The target is a sigma-70 family RNA polymerase sigma factor from Prevotellaceae: MTETEFKQEAATARPKLVSIALRYLKNSDEAEDIVQDAMLRLWQIHAELNLPLMPIASVITRNIAIDRLRHAMPHTAISSLQAIQAEERTETDERIDRMLHIMNTLPTFQQAILHLRHIDGMEYAGIAQITGSTEAAIRQAVSRARRAVLKQYNNGK

The starting design is an 86-residue minibinder: MSEKEILKELKEKIKKAKEEAEKLDEKDKKEIEKLIKKAEKIIKELDETDFEENPEYASFLVAKLTQLYIQIKWLMFFLPALKGIN

The two are predicted to dock like this:
């Protein structure tokens, strides 16, 4: 999409993205920071996107919010749930942390298409449309992203 | 969308993820089941939570359940290949 289209779509999307961020972080200042970060990342890839902006913007905002929730103080103010979950940390939890860290090193575009496909269940045709690509190209990009994560994980991260 | 509606959707998503995990080999299934058990504990806590009396706690638990669901889905995506090249 063009710069003008992006600015118009982003202005419409912004209050909805703040609402999404607030579901994870109950601090409005943190939610605004998350949305600002999301808008910057979306700006970096806007030339590769078609209308509408909301599907991919929602994914990026949610990913940033969840990442901040994971890196928030592990013993936060919600003590009863924290005590329960902290006592159950396992080898599986360590594996997930490593995997998600590697996921966060992928280019924003790759992270977004993986999430749209695997978490949100969007069909390849829909992803191809919003990214100005073909279904075959999206299938190939998903496969490459999966292999890149696994290669990095196996290399001793 | 209300926190109760989100919880209803998450319960269905966790149920489907549990069914999908049955199709994995025993080793992968066991790893997914550890996270599903954590999700089920949060669901039980949410079922015992009055959302109108404790809205902030309910919202926090829904957010944690969402995070856990996403972790389950990513682990299911990568697990077959994490044991070797697929």
């Amino acid at each position: 999409m063009t710069e003008t289209e992006f600015k118009q779509e982003a202005a419409t999307a912004r209050p909805k993205l703040v609402s999404i961020a607030l579901r994870y972080l109950k601090n409005s200042d943190e939610a605004e920071d998350i949305v600002q970060d999301a808008m910057l990342r979306l700006w970096q890839i806007h030339a590769e996107l078609n209308l509408p902006l909301m599907p991919i913007a929602s994914v990026i905002t949610r990913n940033i919010a969840i990442d901040r929730l994971r890196h928030a103080m592990p013993h936060t103010a919600i003590s009863s749930l924290q005590a329960i979950q902290a006592e159950e940390r396992t080898e599986t939890d360590e594996r997930i942390d490593r995997m998600l860290h590697i996921m966060n090193t992928l280019p924003t575009f790759q992270q977004a298409i993986l999430h749209l496909r695997h978490i949100d269940g969007m069909e390849y045709a829909g992803i191809a449309q919003i990214t100005g690509s073909t279904e075959a190209a999206i299938r190939q990009a998903v496969s490459r992203a999966r292999r890149a994560v696994l290669k990095q994980y196996n290399n001793g991260k | 969308m209300s926190e109760k509606e989100i919880l209803k959707e998450l319960k269905e998503k966790i149920k489907k993820a549990k069914e999908e995990a049955e199709k994995l080999d025993e080793k992968d299934k066991k790893e997914i089941e550890k996270l599903i058990k954590k999700a089920e504990k949060i669901i039980k806590e949410l079922d015992e939570t009055d959302f109108e009396e404790n809205p902030e706690y309910a919202s926090f638990l829904v957010a944690k359940l969402t995070q856990l669901y996403i972790q389950i889905k990513w682990l299911m995506f990568f697990l077959p290949a994490l044991k070797g090249i697929n």

The site is mostly helical. It includes a largely hydrophobic surface around target Met99, Met103, Leu114 and Ile119, a polar stretch from target Thr90 to Arg95, and a region around target Tyr24 and Ile66. The binder engages it mainly through helix 3, supported by helix 2. All structures and binding outcomes here are computed predictions, not experimental measurements. Residues belong to the binder unless marked as the target's.

The first mutant combines Thr66Asp and Phe77Trp in helix 3, where Thr66 touches target Tyr24 and Phe77 lies against target Leu114, His118 and Arg146. Predicted recognition improves over the starting design, and this mutant becomes the current lead. Both positions keep their neighbours and add hydrogen bonds, Asp66 to target Tyr24 and Trp77 to target His118 and, through backbone, Arg146. Polar bonding added to existing packing probably helps, although neither mutation is isolated.

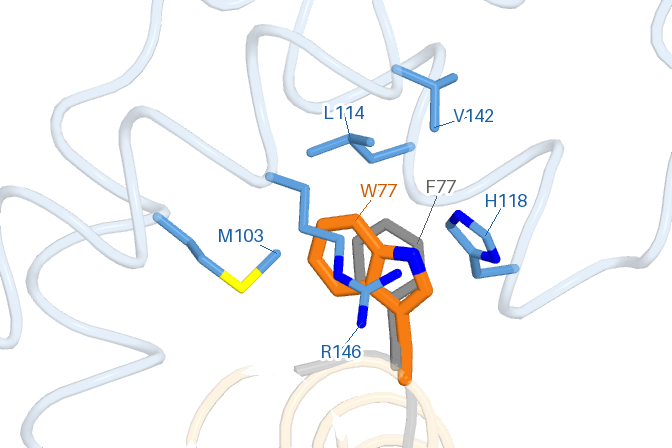
Phe77Trp, with the old side chain gray, the new one orange, and target residues including Leu114, His118 and Arg146 blue. Each close-up shows one of several predicted models, with close polar atoms joined by dashes; only those that persist from model to model count as bonds in the text.

Lys34Glu changes a helix 2 residue that grazes target Thr92, while Ala81Leu changes a helix 3 residue touching target Leu150. With both in place, the binder is expected to bind better, and both are carried forward. Glu34 hydrogen-bonds to target Thr90 and Leu81 reaches target Arg146. Either contact could account for the gain.

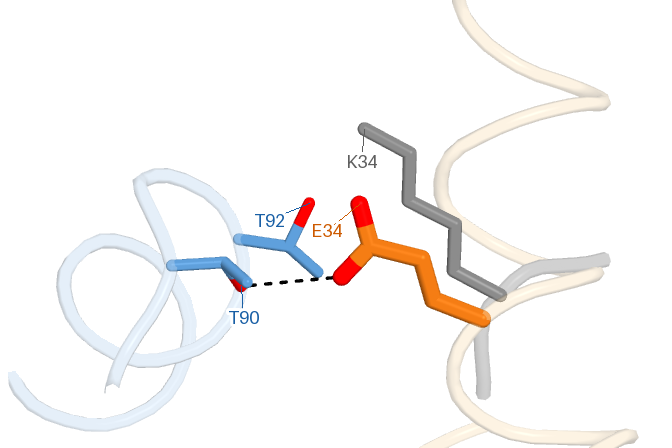
Lys34Glu beside target Thr90 and Thr92.

Lys27Glu, Lys64Tyr and Leu75Phe come next. Lys27 has no lasting target contact, Lys64 hydrogen-bonds to the backbone of target Leu69, and Leu75 touches target Ile96. Computed binding is essentially unaltered, so the current lead stays. Glu27 remains unengaged, Phe75 spreads across target Thr92, Arg95, Ile96 and Met99, and Tyr64 trades the hydrogen bond for contact with target Met73 and Leu81. Gains and losses may cancel.

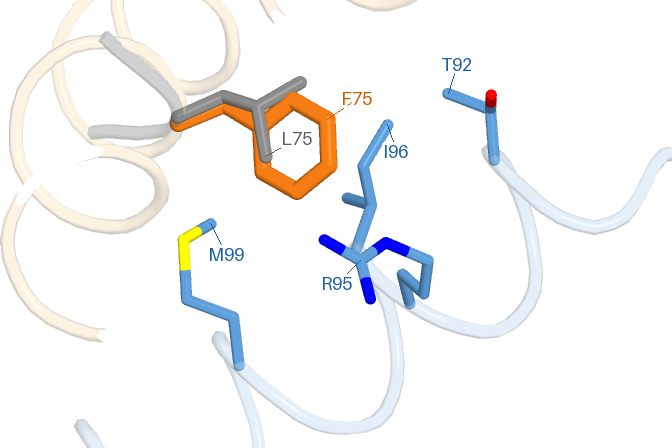
Leu75Phe with target Thr92, Arg95, Ile96 and Met99.

Asp66Tyr, Trp77Ser and Leu81Met replace, respectively, an acid bonded to target Arg23 and Tyr24, a ring spanning target Met103, Leu114, His118, Arg146 and Val149, and a neighbour of target Arg146. The prediction is worse, and the mutant is dropped. Tyr66 loses its polar bonds, and Ser77 still bonds to target His118 but gives up most of the ring's packing. These losses likely outweigh Met81's added contact with target Leu150.

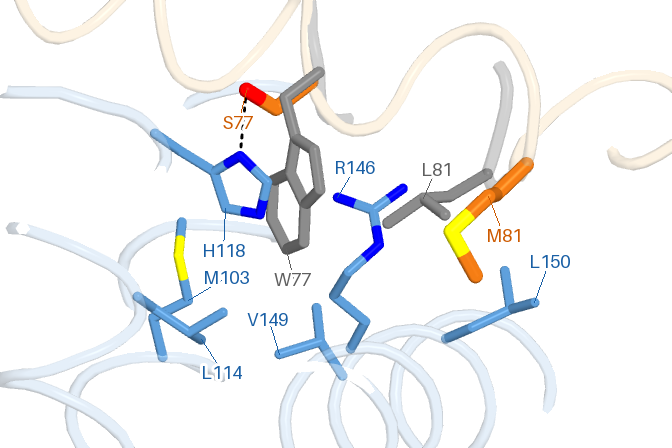
Trp77Ser and Leu81Met with target Leu114, His118, Arg146 and Leu150.

Ala63Leu, Lys64Arg and Met76Phe all lie in helix 3. Ala63 touches target Tyr24, Lys64 bonds to target Leu69, and Met76 has no stable partner. Predicted recognition is poorer than in the current lead. Leu63 adds contact with target Leu69, Arg64 loses the bond to it, and Phe76 stays unengaged. Bulk at position 63 may displace its neighbours, since Phe60 also leaves target Leu69.

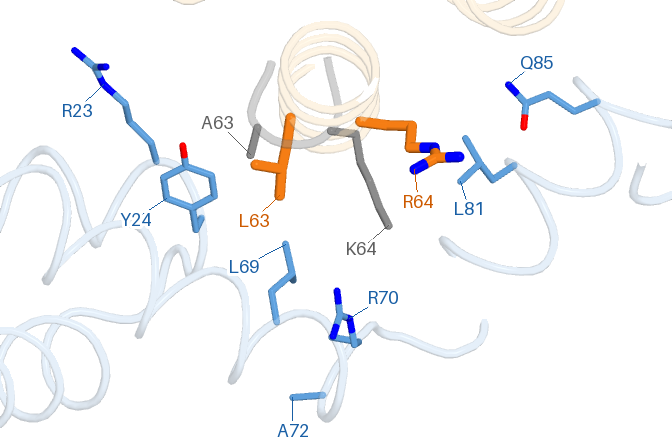
Ala63Leu and Lys64Arg near target Tyr24, Leu69 and Leu81.

Ala63Ile enlarges the same alanine, while Trp74Tyr replaces a ring seated among target Met99, Met103, Leu114, His115 and Ile119. With this pair, the binder is expected to bind worse. Tyr74 keeps most of those neighbours and bonds to the backbone of target His115. Ile63 reaches target Leu69 and Phe60 again leaves it, which suggests crowding, though the tyrosine may contribute.

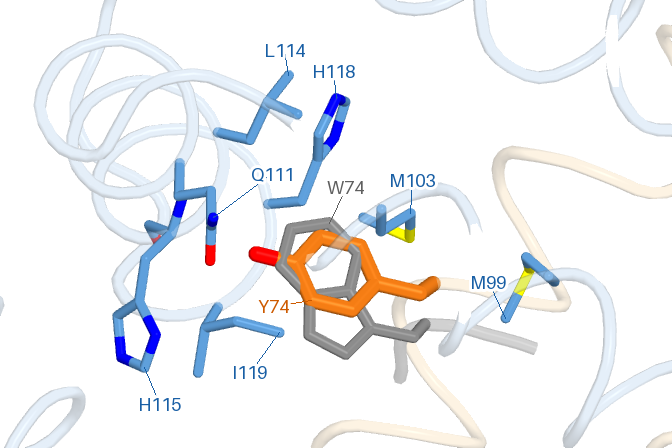
Trp74Tyr among target Met99, Met103, His115 and Ile119.

Gln67Met, Lys73Asp and Trp74Leu are then combined. Gln67 bonds to the backbone of target Ile66, and Lys73 and Trp74 both touch target Ile119. Computed binding is much weaker. Met67 loses the hydrogen bond, Asp73 keeps its contact with reversed charge, and Leu74 retains only target Met99 and Ile119. Leucine's shorter reach is a plausible cause, but the other mutations could share responsibility.

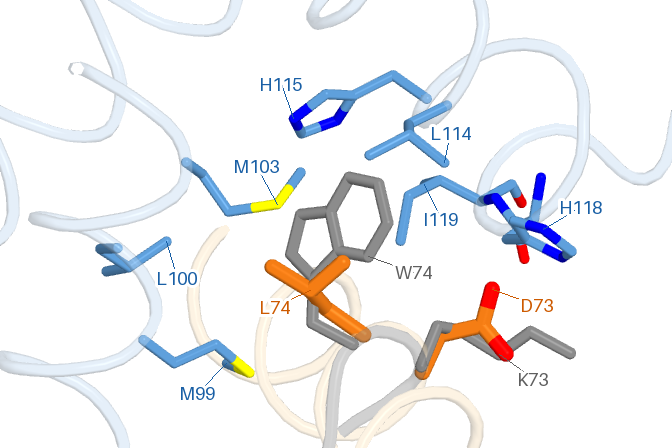
Trp74Leu and Lys73Asp with target Met99, Met103, His118 and Ile119.

In helix 2, Glu31Trp replaces an acid that hydrogen-bonds to target Thr92 and pairs with target Arg95, and Ile42Phe enlarges a residue brushing target Ile84. This mutant is predicted to be worse. Trp31 lies against target Glu91, Thr92 and Arg95, and Phe42 against target Ile84. The added packing apparently fails to repay the lost polar bonds.

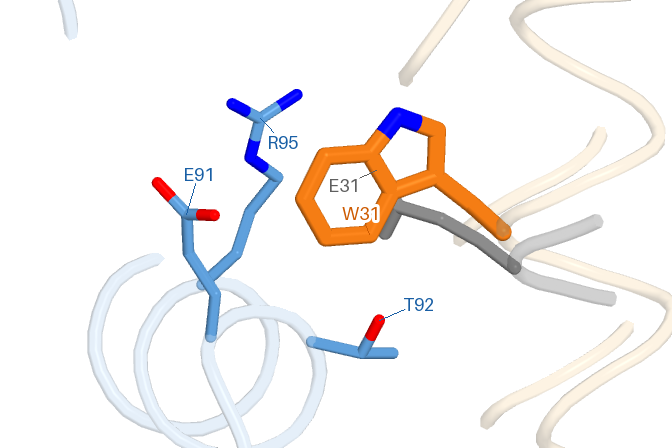
Glu31Trp beside target Glu91, Thr92 and Arg95.

The next mutant carries Glu3Gln, Ser59Asp and Leu82Lys. Glu3, in helix 1, forms a salt bridge with target Lys26, which Ser59 only skims, and Leu82 rests on target Tyr153. Modelled recognition is poorer than in the current lead. Asp59 takes over the salt bridge, while Lys82 loses the aromatic neighbour and sits near target Arg95, where repulsion is a likely cost.

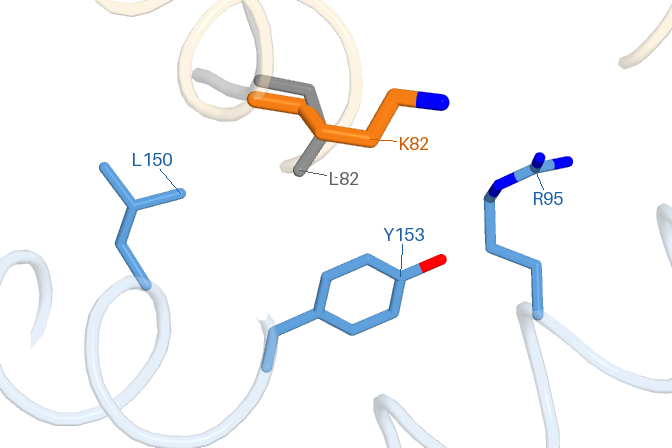
Leu82Lys with target Arg95, Leu150 and Tyr153.

Tyr57Glu, Ile70Val and Gln71His alter helix 3, where Tyr57 lightly contacts target Leu81, Ile70 meets target Ile119, and Gln71 meets target Ile96. Computed binding is tighter, and this mutant becomes the current lead. Glu57 touches target Ile78, Val70 adds target Ile66, and His71 lies against target Arg70 and Leu100. Helix 2 also gains contact with target Leu81 and Ile84, suggesting a closer overall fit that cannot be assigned to one mutation.

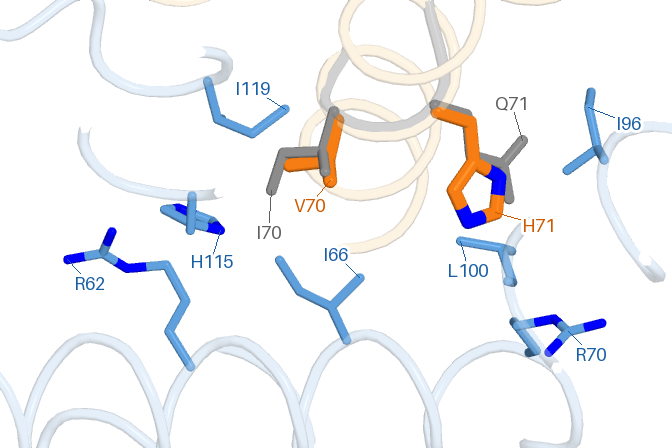
Gln71His and Ile70Val with target Ile66, Arg70, Leu100 and Ile119.

Gln67Met, Trp74Lys and Leu75Phe replace the glutamine bonded to target Ile66, the ring on the hydrophobic surface, and a leucine touching target Arg95 and Ile96. The prediction shows little difference, and none is kept. Met67 retains its packing without the bond, Lys74 still reaches target Met99, Met103 and Ile119, and Phe75 adds target Met99. Lysine's long hydrocarbon stem may partly substitute for the ring.

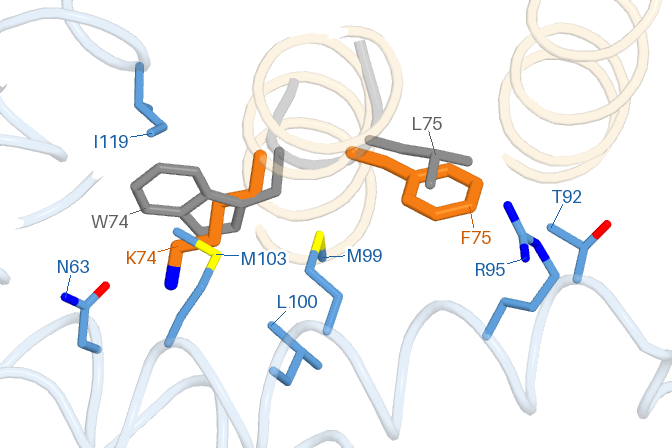
Trp74Lys and Leu75Phe with target Arg95, Met99, Met103 and Ile119.

Trp74Lys is next paired with Asn86Ser, at a terminal residue in marginal contact with target Arg146. With these in place, expected binding is about the same, and the current lead stands. Ser86 has no lasting contact. Lys74 keeps its stem contacts and adds a hydrogen bond to target Asn63 and a salt bridge to target Asp67, possibly offsetting lost ring packing.

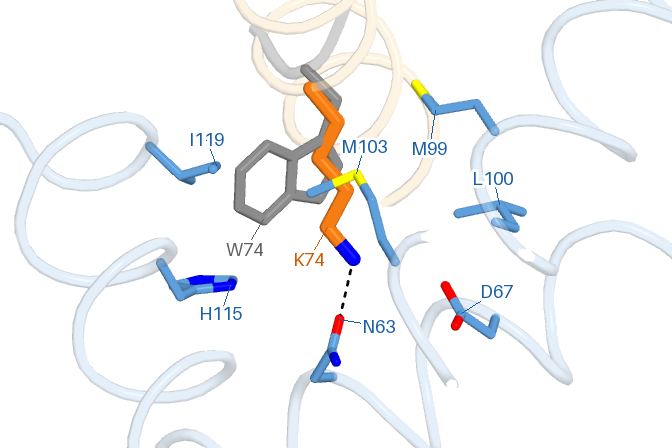
Trp74Lys with target Asn63, Asp67, Met99 and Ile119.

Lys64Tyr, Gln67Met and Trp74Lys together replace that ring and the side chains bonded to the backbone of target Leu69 and Ile66. Predicted recognition roughly equals that of the current lead, which is retained. Tyr64 touches only target Leu81, while Met67 and Lys74 pack as before. The contacts do not explain why losing both bonds costs so little.

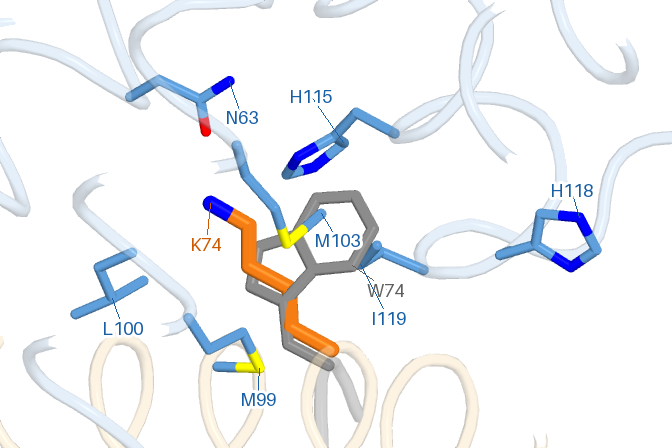
Trp74Lys among target Met99, Met103 and Ile119.

Glu45Lys accompanies Trp74Tyr in another mutant. Glu45, in helix 2, hydrogen-bonds to target Ser79 and Ser80, and Trp74 occupies its hydrophobic seat. The binder is now expected to bind worse. Lys45 loses those bonds and merely touches target Ser80, while Tyr74 loses target His115. Either change could be responsible.

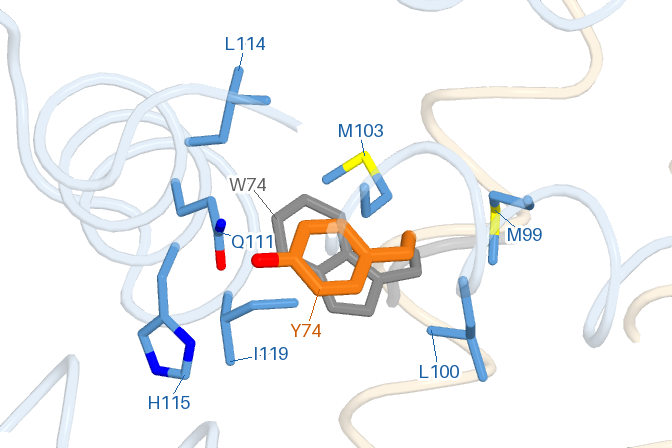
Trp74Tyr with target Met103, Leu114, His115 and Ile119.

Gln67Met and Trp74Lys are also made as a pair, again replacing the amide bonded to target Ile66 and the large ring. Computed binding is about unchanged, and neither is adopted. Met67 adds target Met73, and Lys74 bonds to target Asn63 while keeping its stem contacts, which may balance the losses.

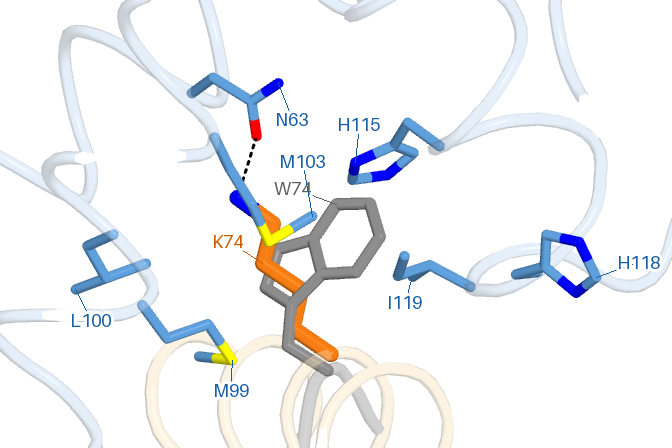
Trp74Lys beside target Asn63, Met99, Met103 and Ile119.

The best design carries Lys34Glu, Tyr57Glu, Thr66Asp, Ile70Val, Gln71His, Phe77Trp and Ala81Leu. Its interface is modelled with confidence, and it is predicted to bind far better than the starting design: MSEKEILKELKEKIKKAKEEAEKLDEKDKKEIEELIKKAEKIIKELDETDFEENPEEASFLVAKLDQLYVHIKWLMWFLPLLKGIN

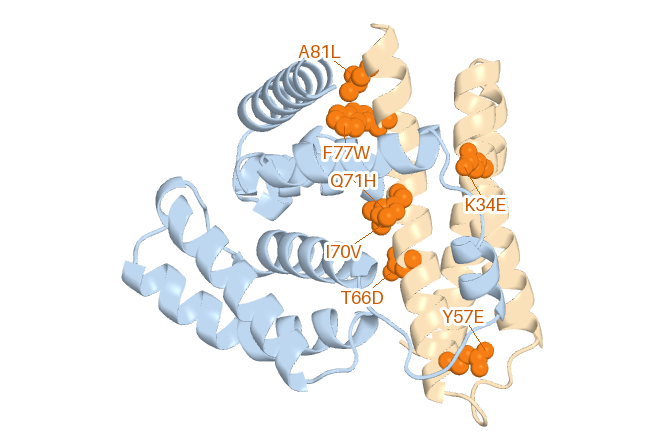
The final complex, with the target pale blue, the binder pale orange and the mutated side chains as orange spheres.

Overall, the predictions favor a helix 3 that covers the target's hydrophobic surface with large side chains: Trp74, Trp77, Phe78, Leu81 and Leu82. Earlier in that helix they favor a small Ala63, a hydrogen-bonding Asp66, and the combination of Glu57, Val70 and His71, with Phe60 providing broad packing. On helix 2 they favor glutamates at 31, 34 and 45, facing the target's threonines, serines and Arg95.

Position 74 tolerates lysine without gain, whereas mutants containing tyrosine or leucine there fare worse. Other changes to avoid are bulk at 63, serine at 77, lysine at 82, and loss of the acids at 31, 45 or 66. Each of these preferences is inferred from mutations made in combination.